Researcher: The surface our nanobody covers is a largely nonpolar patch of a SnoaL-like domain-containing protein from Pseudomonadota, where a helix meets strands and proline-rich loops.

The target sequence is: MPDTETSTAAEPDYDRLLRANLDRVFNERDAGKRAAALDELFVDEPVMYEPNDVVRGRAAIADVAGKLLEQFGPTFRFSPAGVAVGHHGLGTLRWEAGPDGGPVAVTGTDVAEMVGGRIARLWVLLNPPST

The starting nanobody, numbered sequentially rather than by an antibody scheme, is: EVQLVESGGGLVQPGGSLTLSCAASGFTVGDGFMAWYRQAPGKKRELVAGISTEDGTYYMDSVKGRFTISRDNAKNSVYLQMNSLRAEDTAVYYCAALDLSSASFTFYWGQGTLVTVSS

In silico complex, binder last:
């Protein structure tokens, strides 16, 4: 009997994957460690959609993350704002960013399409400032 | 077009004070995270102070208690009051804005103003 209802079955651990993306890619200042994390967490040819750009490939995503961290300086970090939720290969995680120990400078949501338990497409959505 | 224009830099003796000003045009300073960065020769640019849209503030450890960031929405400006200045505070100071009003991850920089602390 084909097991079609369960054969795509095991949902990836959306919270683990999306938190790992924040911590091991977008908070990681060591370029070698960041590249290794991308190899583990992303498909071979991922796409990241930012508000003003489309970034294609693991190496390009790593470069964008590194440049962003350089621009913000050594104390800036991204932190999860709650638990990721997802189903059917789409996961979401809200996040906050700012200087460590300081105020929240920006908030957003990562939306990711997962293929084979890895991130295939990642939308980075920024929130406008409150009121 | 967004512009940030710094002023107030100059030569000051150790222990002295300066007030840096940053006048913004092309966006409202209350709509973004506003910050002062500095860069000394041969050093990386570092975040000195920041102020959030909710008026939360950040200061790097070496300037806490000596520097104060503030925002004046009526003048669309941000200030850095620098007291008890030390030689190691010598740097080019940059006003920076993370403009969130368009839901865009856009970071704007001023041209910088030089602060020299020397006797």
């Amino acid at each position: 009997m084909p097991d079609t209802e369960t054969s795509t079955a095991a949902e990836p651990d959306y919270d683990r994957l999306l938190r790992a993306n924040l911590d091991r890619v977008f908070n990681e200042r060591d370029a070698g460690k960041r590249a290794a994390a991308l190899d583990e967490l992303f498909v071979d040819e991922p796409v990241m959609y930012e508000p003003n750009d489309v970034v294609r490939g693991r190496a390009a995503i790593a470069d964008v993350a590194g440049k962003l961290l350089e621009q913000f300086g050594p104390t800036f970090r991204f932190s999860p704002a709650g638990v990721a939720v997802g189903h059917h290969g789409l996961g979401t995680l809200r996040w906050e960013a700012g200087p460590d120990g300081g105020p929240v400078a920006v908030t957003g949501t990562d939306v990711a399409e997962m293929v084979g338990g890895r991130i295939a497409r990642l939308w980075v959505l920024l929130n406008p400032p409150s009121t | 077009e967004v512009q940030l224009v710094e002023s107030g830099g100059g030569l000051v003796q150790p222990g002295g004070s300066l007030t840096l000003s940053c006048a913004a045009s092309g966006f409202t300073v209350g709509d973004g995270f506003m910050a002062w960065y500095r860069q000394a020769p041969g050093k990386k640019r570092e975040l000195v102070a920041g102020i959030s849209t909710e008026d939360g503030t950040y200061y790097m450890d070496s300037v806490k208690g000596r520097f104060t960031i503030s925002r004046d929405n009526a003048k669309n400006s941000v200030y850095l009051q620098m007291n008890s200045l030390r030689a190691e505070d010598t740097a080019v100071y940059y006003c920076a804005a993370l403009d969130l009003s368009s839901a865009s991850f856009t970071f704007y920089w001023g041209q910088g103003t030089l602060v020299t602390v020397s006797s």

Modeller: All structures and binding effects here are computed predictions, not laboratory measurements. The binder's CDR3 loop covers target L68, F72, V106 and L126, while CDR2 lies along the target loop around P103. Each candidate is compared with its parent, the best design so far.

Researcher: Judge the candidate with L98F and A103S in CDR3: does predicted binding drop?

Modeller: Yes, it drops. Phenylalanine meets target F72 and V106 as leucine does, and serine, like alanine, only grazes target P51 and L126. These contacts don't explain the loss.

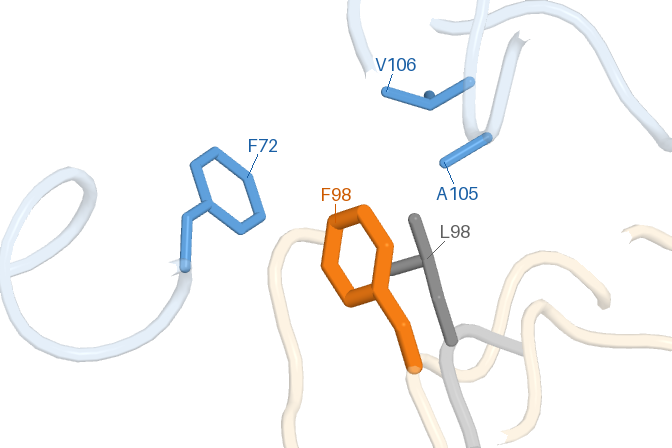
L98F beside target F72, A105 and V106, with the old side chain gray, the new one orange and target residues blue. The close-ups each come from a single predicted structure, whose polar contacts are dashed; a bond that most other predictions lack is treated as absent in the text.

Researcher: Is G56L in CDR2, with S104I in CDR3, expected to enhance or reduce affinity?

Modeller: It is expected to reduce it. Leucine rests against target P103, which glycine hardly reaches, but isoleucine cannot keep serine's hydrogen bond to target N52. Binder E54 also loses its bond to target S130. Either substitution could be responsible.

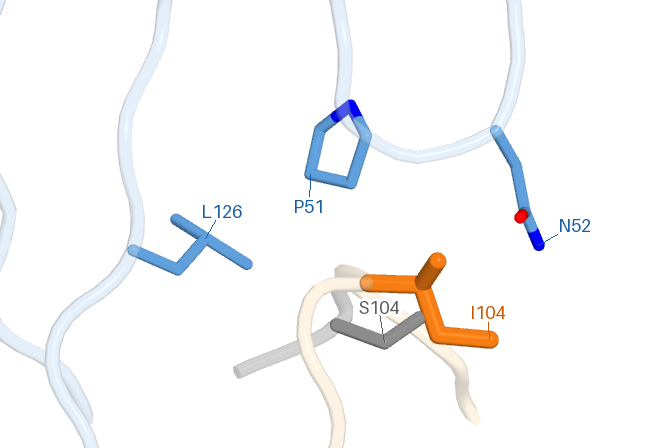
S104I beside target P51, N52 and L126.

Researcher: My colleague thinks S104H binds more poorly than the parent. Do the predictions agree?

Modeller: Yes, far more poorly. Histidine still hydrogen-bonds to target N52 and also presses against it, so lost bonding isn't the explanation. Perhaps this position tolerates little bulk.

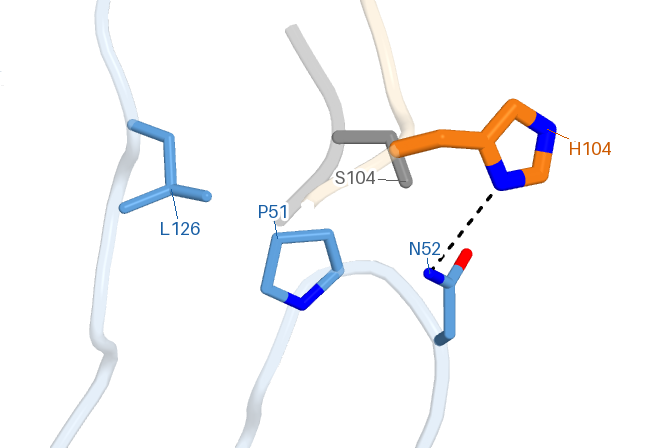
S104H beside target P51, N52 and L126.

Researcher: Judge F105V in CDR3: does modelled binding fall?

Modeller: Yes, it falls. Phenylalanine spans target L68, F72, V106 and L126, whereas valine keeps only L126 and is probably too short for this hydrophobic patch. Binder E54 loses its bond to target S130, and binder Y58 trades target G102 for T75.

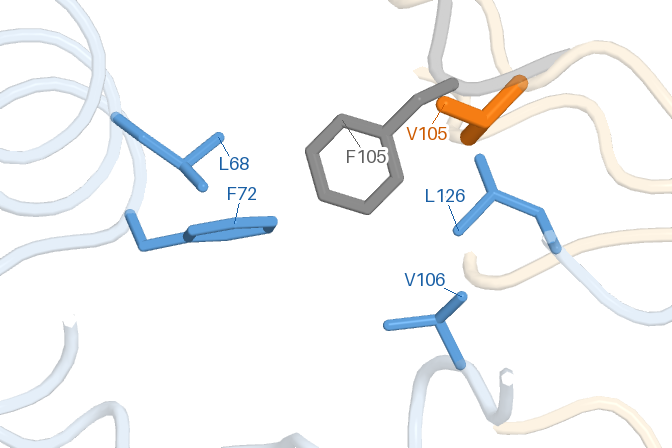
F105V beside target L68, F72, V106 and L126.

Researcher: Should we expect G56S to raise or lower affinity?

Modeller: Expect it to lower affinity. Serine makes fuller contact with target P103 than glycine, but binder L98 loses target F72. Glycine may permit a backbone shape that side chains disfavor.

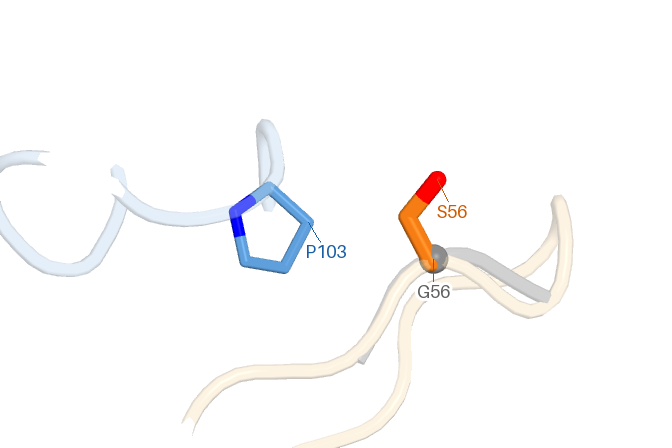
G56S beside target P103.

Researcher: Is S52F in CDR2, with L100F in CDR3, predicted to weaken binding, as my colleague suspects?

Modeller: Yes, greatly. In the parent, serine lies against target P103, and leucine against target V106 and P129. The candidate cannot be placed reliably, so crowding by either ring is only a guess.

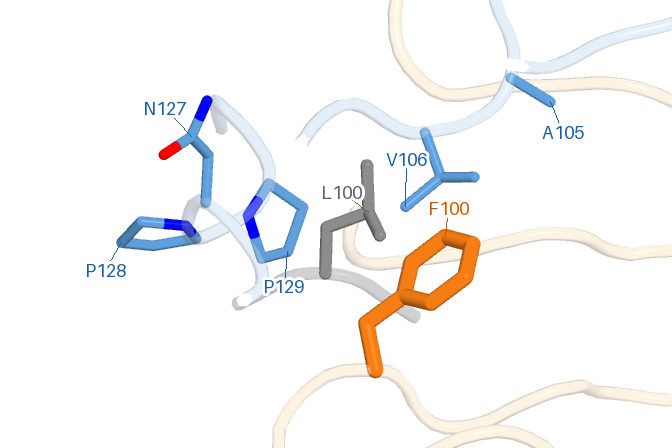
L100F beside target A105, V106, N127, P128 and P129.

Researcher: Judge G56W: does computed binding drop?

Modeller: Yes, steeply. Glycine just brushes target P103, and with tryptophan no dependable binding arrangement emerges. Alongside leucine and serine, this suggests the position is best without a side chain.

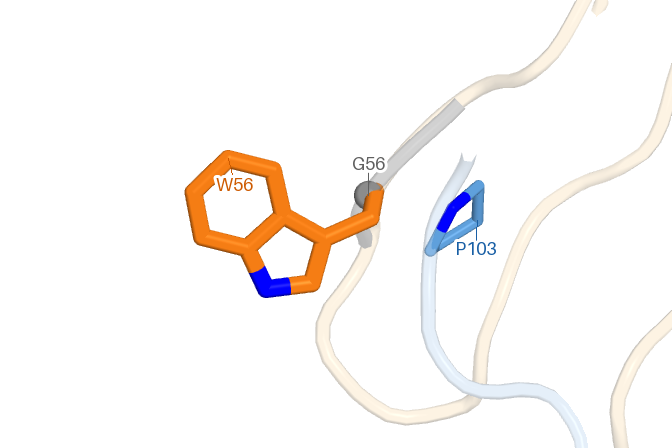
G56W laid onto the parent's pose, beside target P103.

Researcher: Is A103L expected to be affinity-enhancing or affinity-reducing?

Modeller: It is expected to be enhancing. Alanine only skims target P51 and L126, while leucine reaches target P128, plausibly burying nonpolar surface against the proline ring. This candidate becomes the parent.

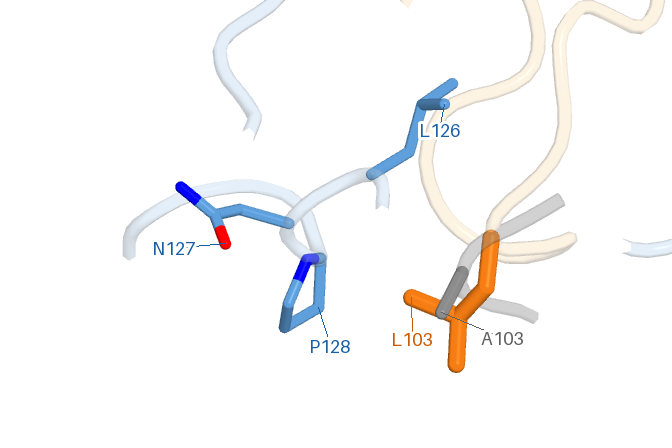
A103L beside target L126, N127 and P128.

Researcher: My colleague thinks L98F alone weakens this parent's binding. Is that the prediction?

Modeller: Yes. Leucine here touches target V106, and phenylalanine adds target F72. However, binder F105 loses F72 while gaining target V124, so the two binder rings may compete for space.

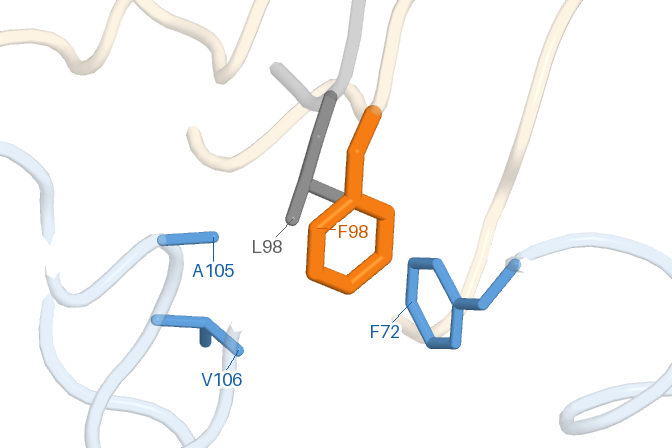
L98F beside target F72, A105 and V106.

Researcher: Judge S104Y together with F107Y, both in CDR3: does predicted binding decline?

Modeller: Yes, sharply. In this parent, serine only grazes target P51, N52 and L126, whereas Y104 presses against P51 and N52. Y107 keeps phenylalanine's contacts with target Q71 and F72, but binder F105 loses a contact it has in the parent, with target F78. The result fits a dislike of bulk at 104, although the added hydroxyl at 107 may also contribute.

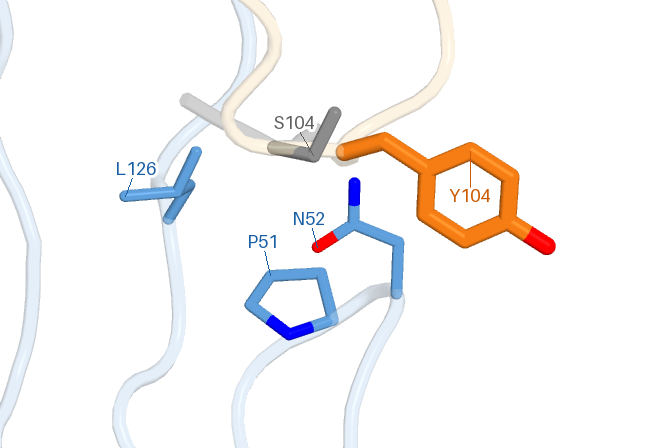
S104Y beside target P51, N52 and L126.

Researcher: Is T57N in CDR2, combined with L98F, expected to enhance or reduce affinity?

Modeller: It is expected to reduce it. Asparagine, like threonine, scarcely meets target P103. Binder F98 again gains target F72, while binder Y37 and F105 both stop packing against it, and F105 picks up target V124. That fits the suggested competition between rings, though T57N's own effect is unresolved.

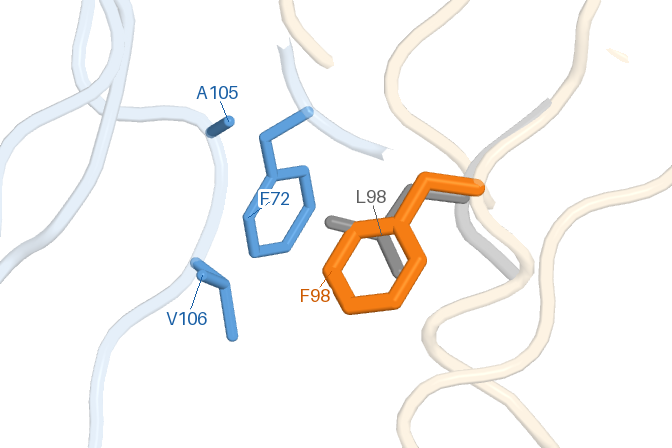
L98F beside target F72, A105 and V106.

Researcher: My colleague expects Y58I, in CDR2, to bind more poorly than the parent. What is your opinion?

Modeller: The predictions side with your colleague, by a wide margin. Tyrosine lies against target P99 and G102, and with isoleucine the binder has no reliable placement. A flat aromatic ring often sits well on proline and on the exposed backbone at glycine, and a branched aliphatic chain probably cannot reproduce that fit.

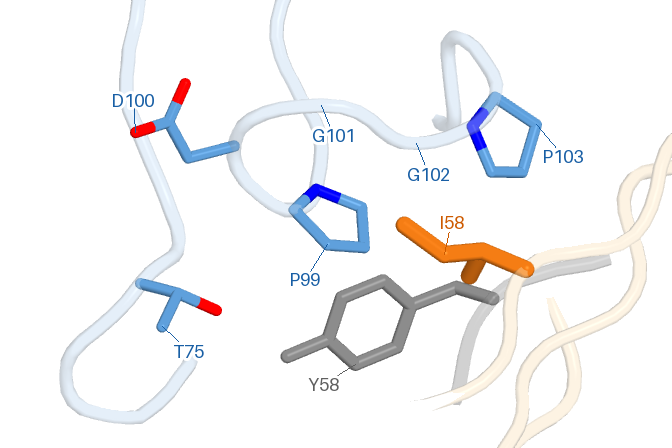
Y58I beside target T75, P99, D100, G101, G102 and P103.

Researcher: Judge F107S: does modelled binding drop?

Modeller: Yes, it drops. Phenylalanine covers Q71 and F72 on the target helix, and serine replaces that packing with a hydrogen bond to Q71. Binder F105 also loses target F72 and F78 while gaining V124. The new bond apparently fails to repay the lost nonpolar contact.

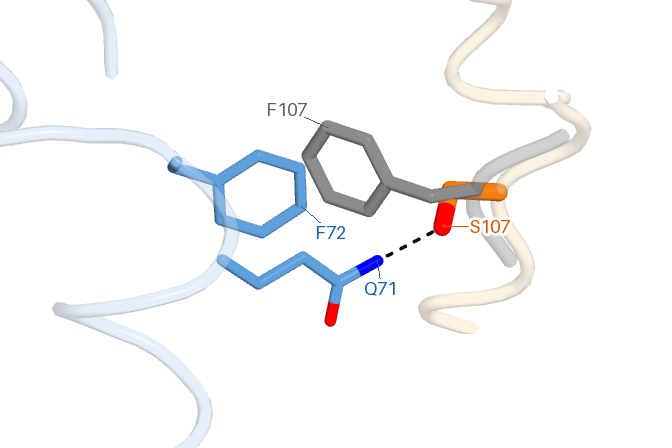
F107S beside target Q71 and F72.

Researcher: Should we expect F105L to raise or lower affinity?

Modeller: Expect it to raise affinity. In this parent, phenylalanine contacts target L68, F72, F78, W95, V106 and L126. Leucine keeps all but F72 and adds a backbone hydrogen bond to target Q71. Elsewhere, binder D31 and S101 now meet target P129, and binder L103 gains target L126. Unlike valine, leucine seems long enough to span the patch, and shedding the ring may let the loops settle closer. This candidate becomes the parent, carrying A103L and F105L.

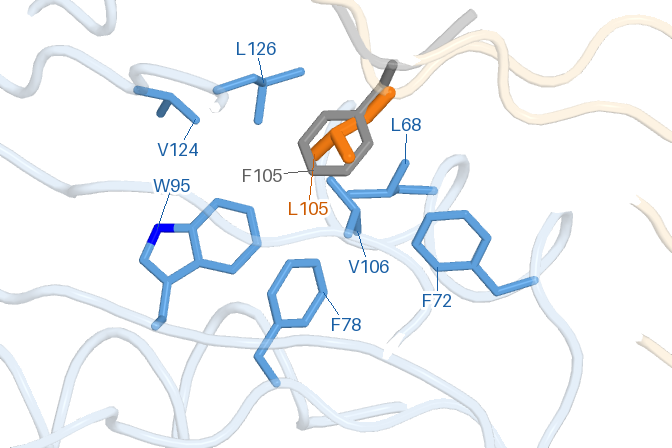
F105L beside target L68, F72, F78, W95, V106, V124 and L126.

Researcher: Is it true, as my colleague thinks, that L103S with F107L binds more poorly than the parent?

Modeller: No, it is predicted to bind more strongly. Position 103 gives up target L126 and P128 for P51. At 107, leucine retains the packing against target Q71 and F72 and the backbone hydrogen bond to Q71. Binder L98 regains target F72, while binder F33 loses target F76. Smaller side chains may help CDR3 seat itself, but neither substitution can be credited separately. Both are kept.

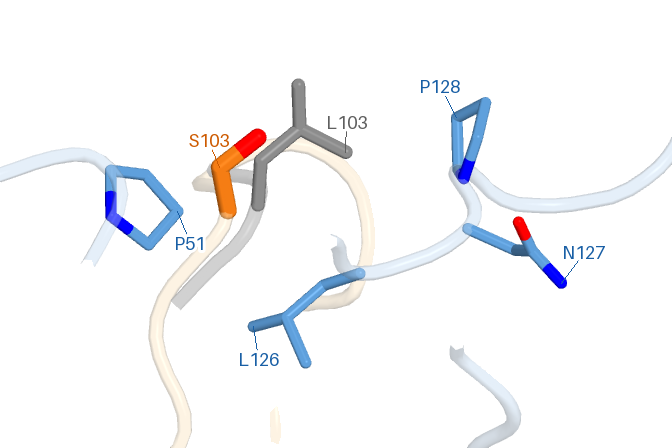
L103S beside target P51, L126, N127 and P128.

Researcher: Which design is best overall?

Modeller: That last candidate, which differs from the start by A103S, F105L and F107L. It is predicted to bind far better than the starting nanobody, with a confidently modelled interface.

Its sequence is: EVQLVESGGGLVQPGGSLTLSCAASGFTVGDGFMAWYRQAPGKKRELVAGISTEDGTYYMDSVKGRFTISRDNAKNSVYLQMNSLRAEDTAVYYCAALDLSSSSLTLYWGQGTLVTVSS

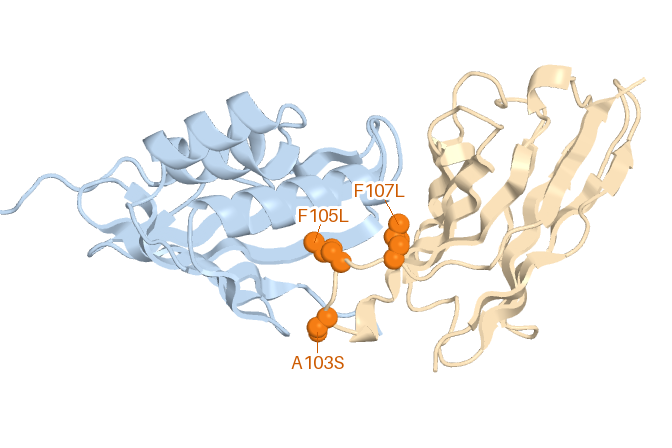
The final complex, with the target pale blue, the binder pale orange and the side chains that differ from the start as orange spheres.

Researcher: What does this target want from a binder?

Modeller: The predictions favor medium-sized nonpolar side chains across CDR3. Binder L105 spans target L68, F78, V106 and L126, binder L98 and L107 cover target F72, and binder L100 bridges target V106 and P129. Hydrogen bonds involving backbone tie binder 105 and 107 to target Q71, and framework Y37 to target F72. Target P99 is covered by binder F33, L47 and Y58, and the aromatic ring at 58 appears especially important.

They also favor glycine at binder 56 and a small serine at 104. Position 103 seems to depend on its neighbors: leucine improves on alanine, yet the best design has serine there, alongside L105 and L107. The predictions argue against bulk at 56 or 104, phenylalanine at 98 or at 52 and 100 together, and shrinking as far as valine at 105 or serine at 107.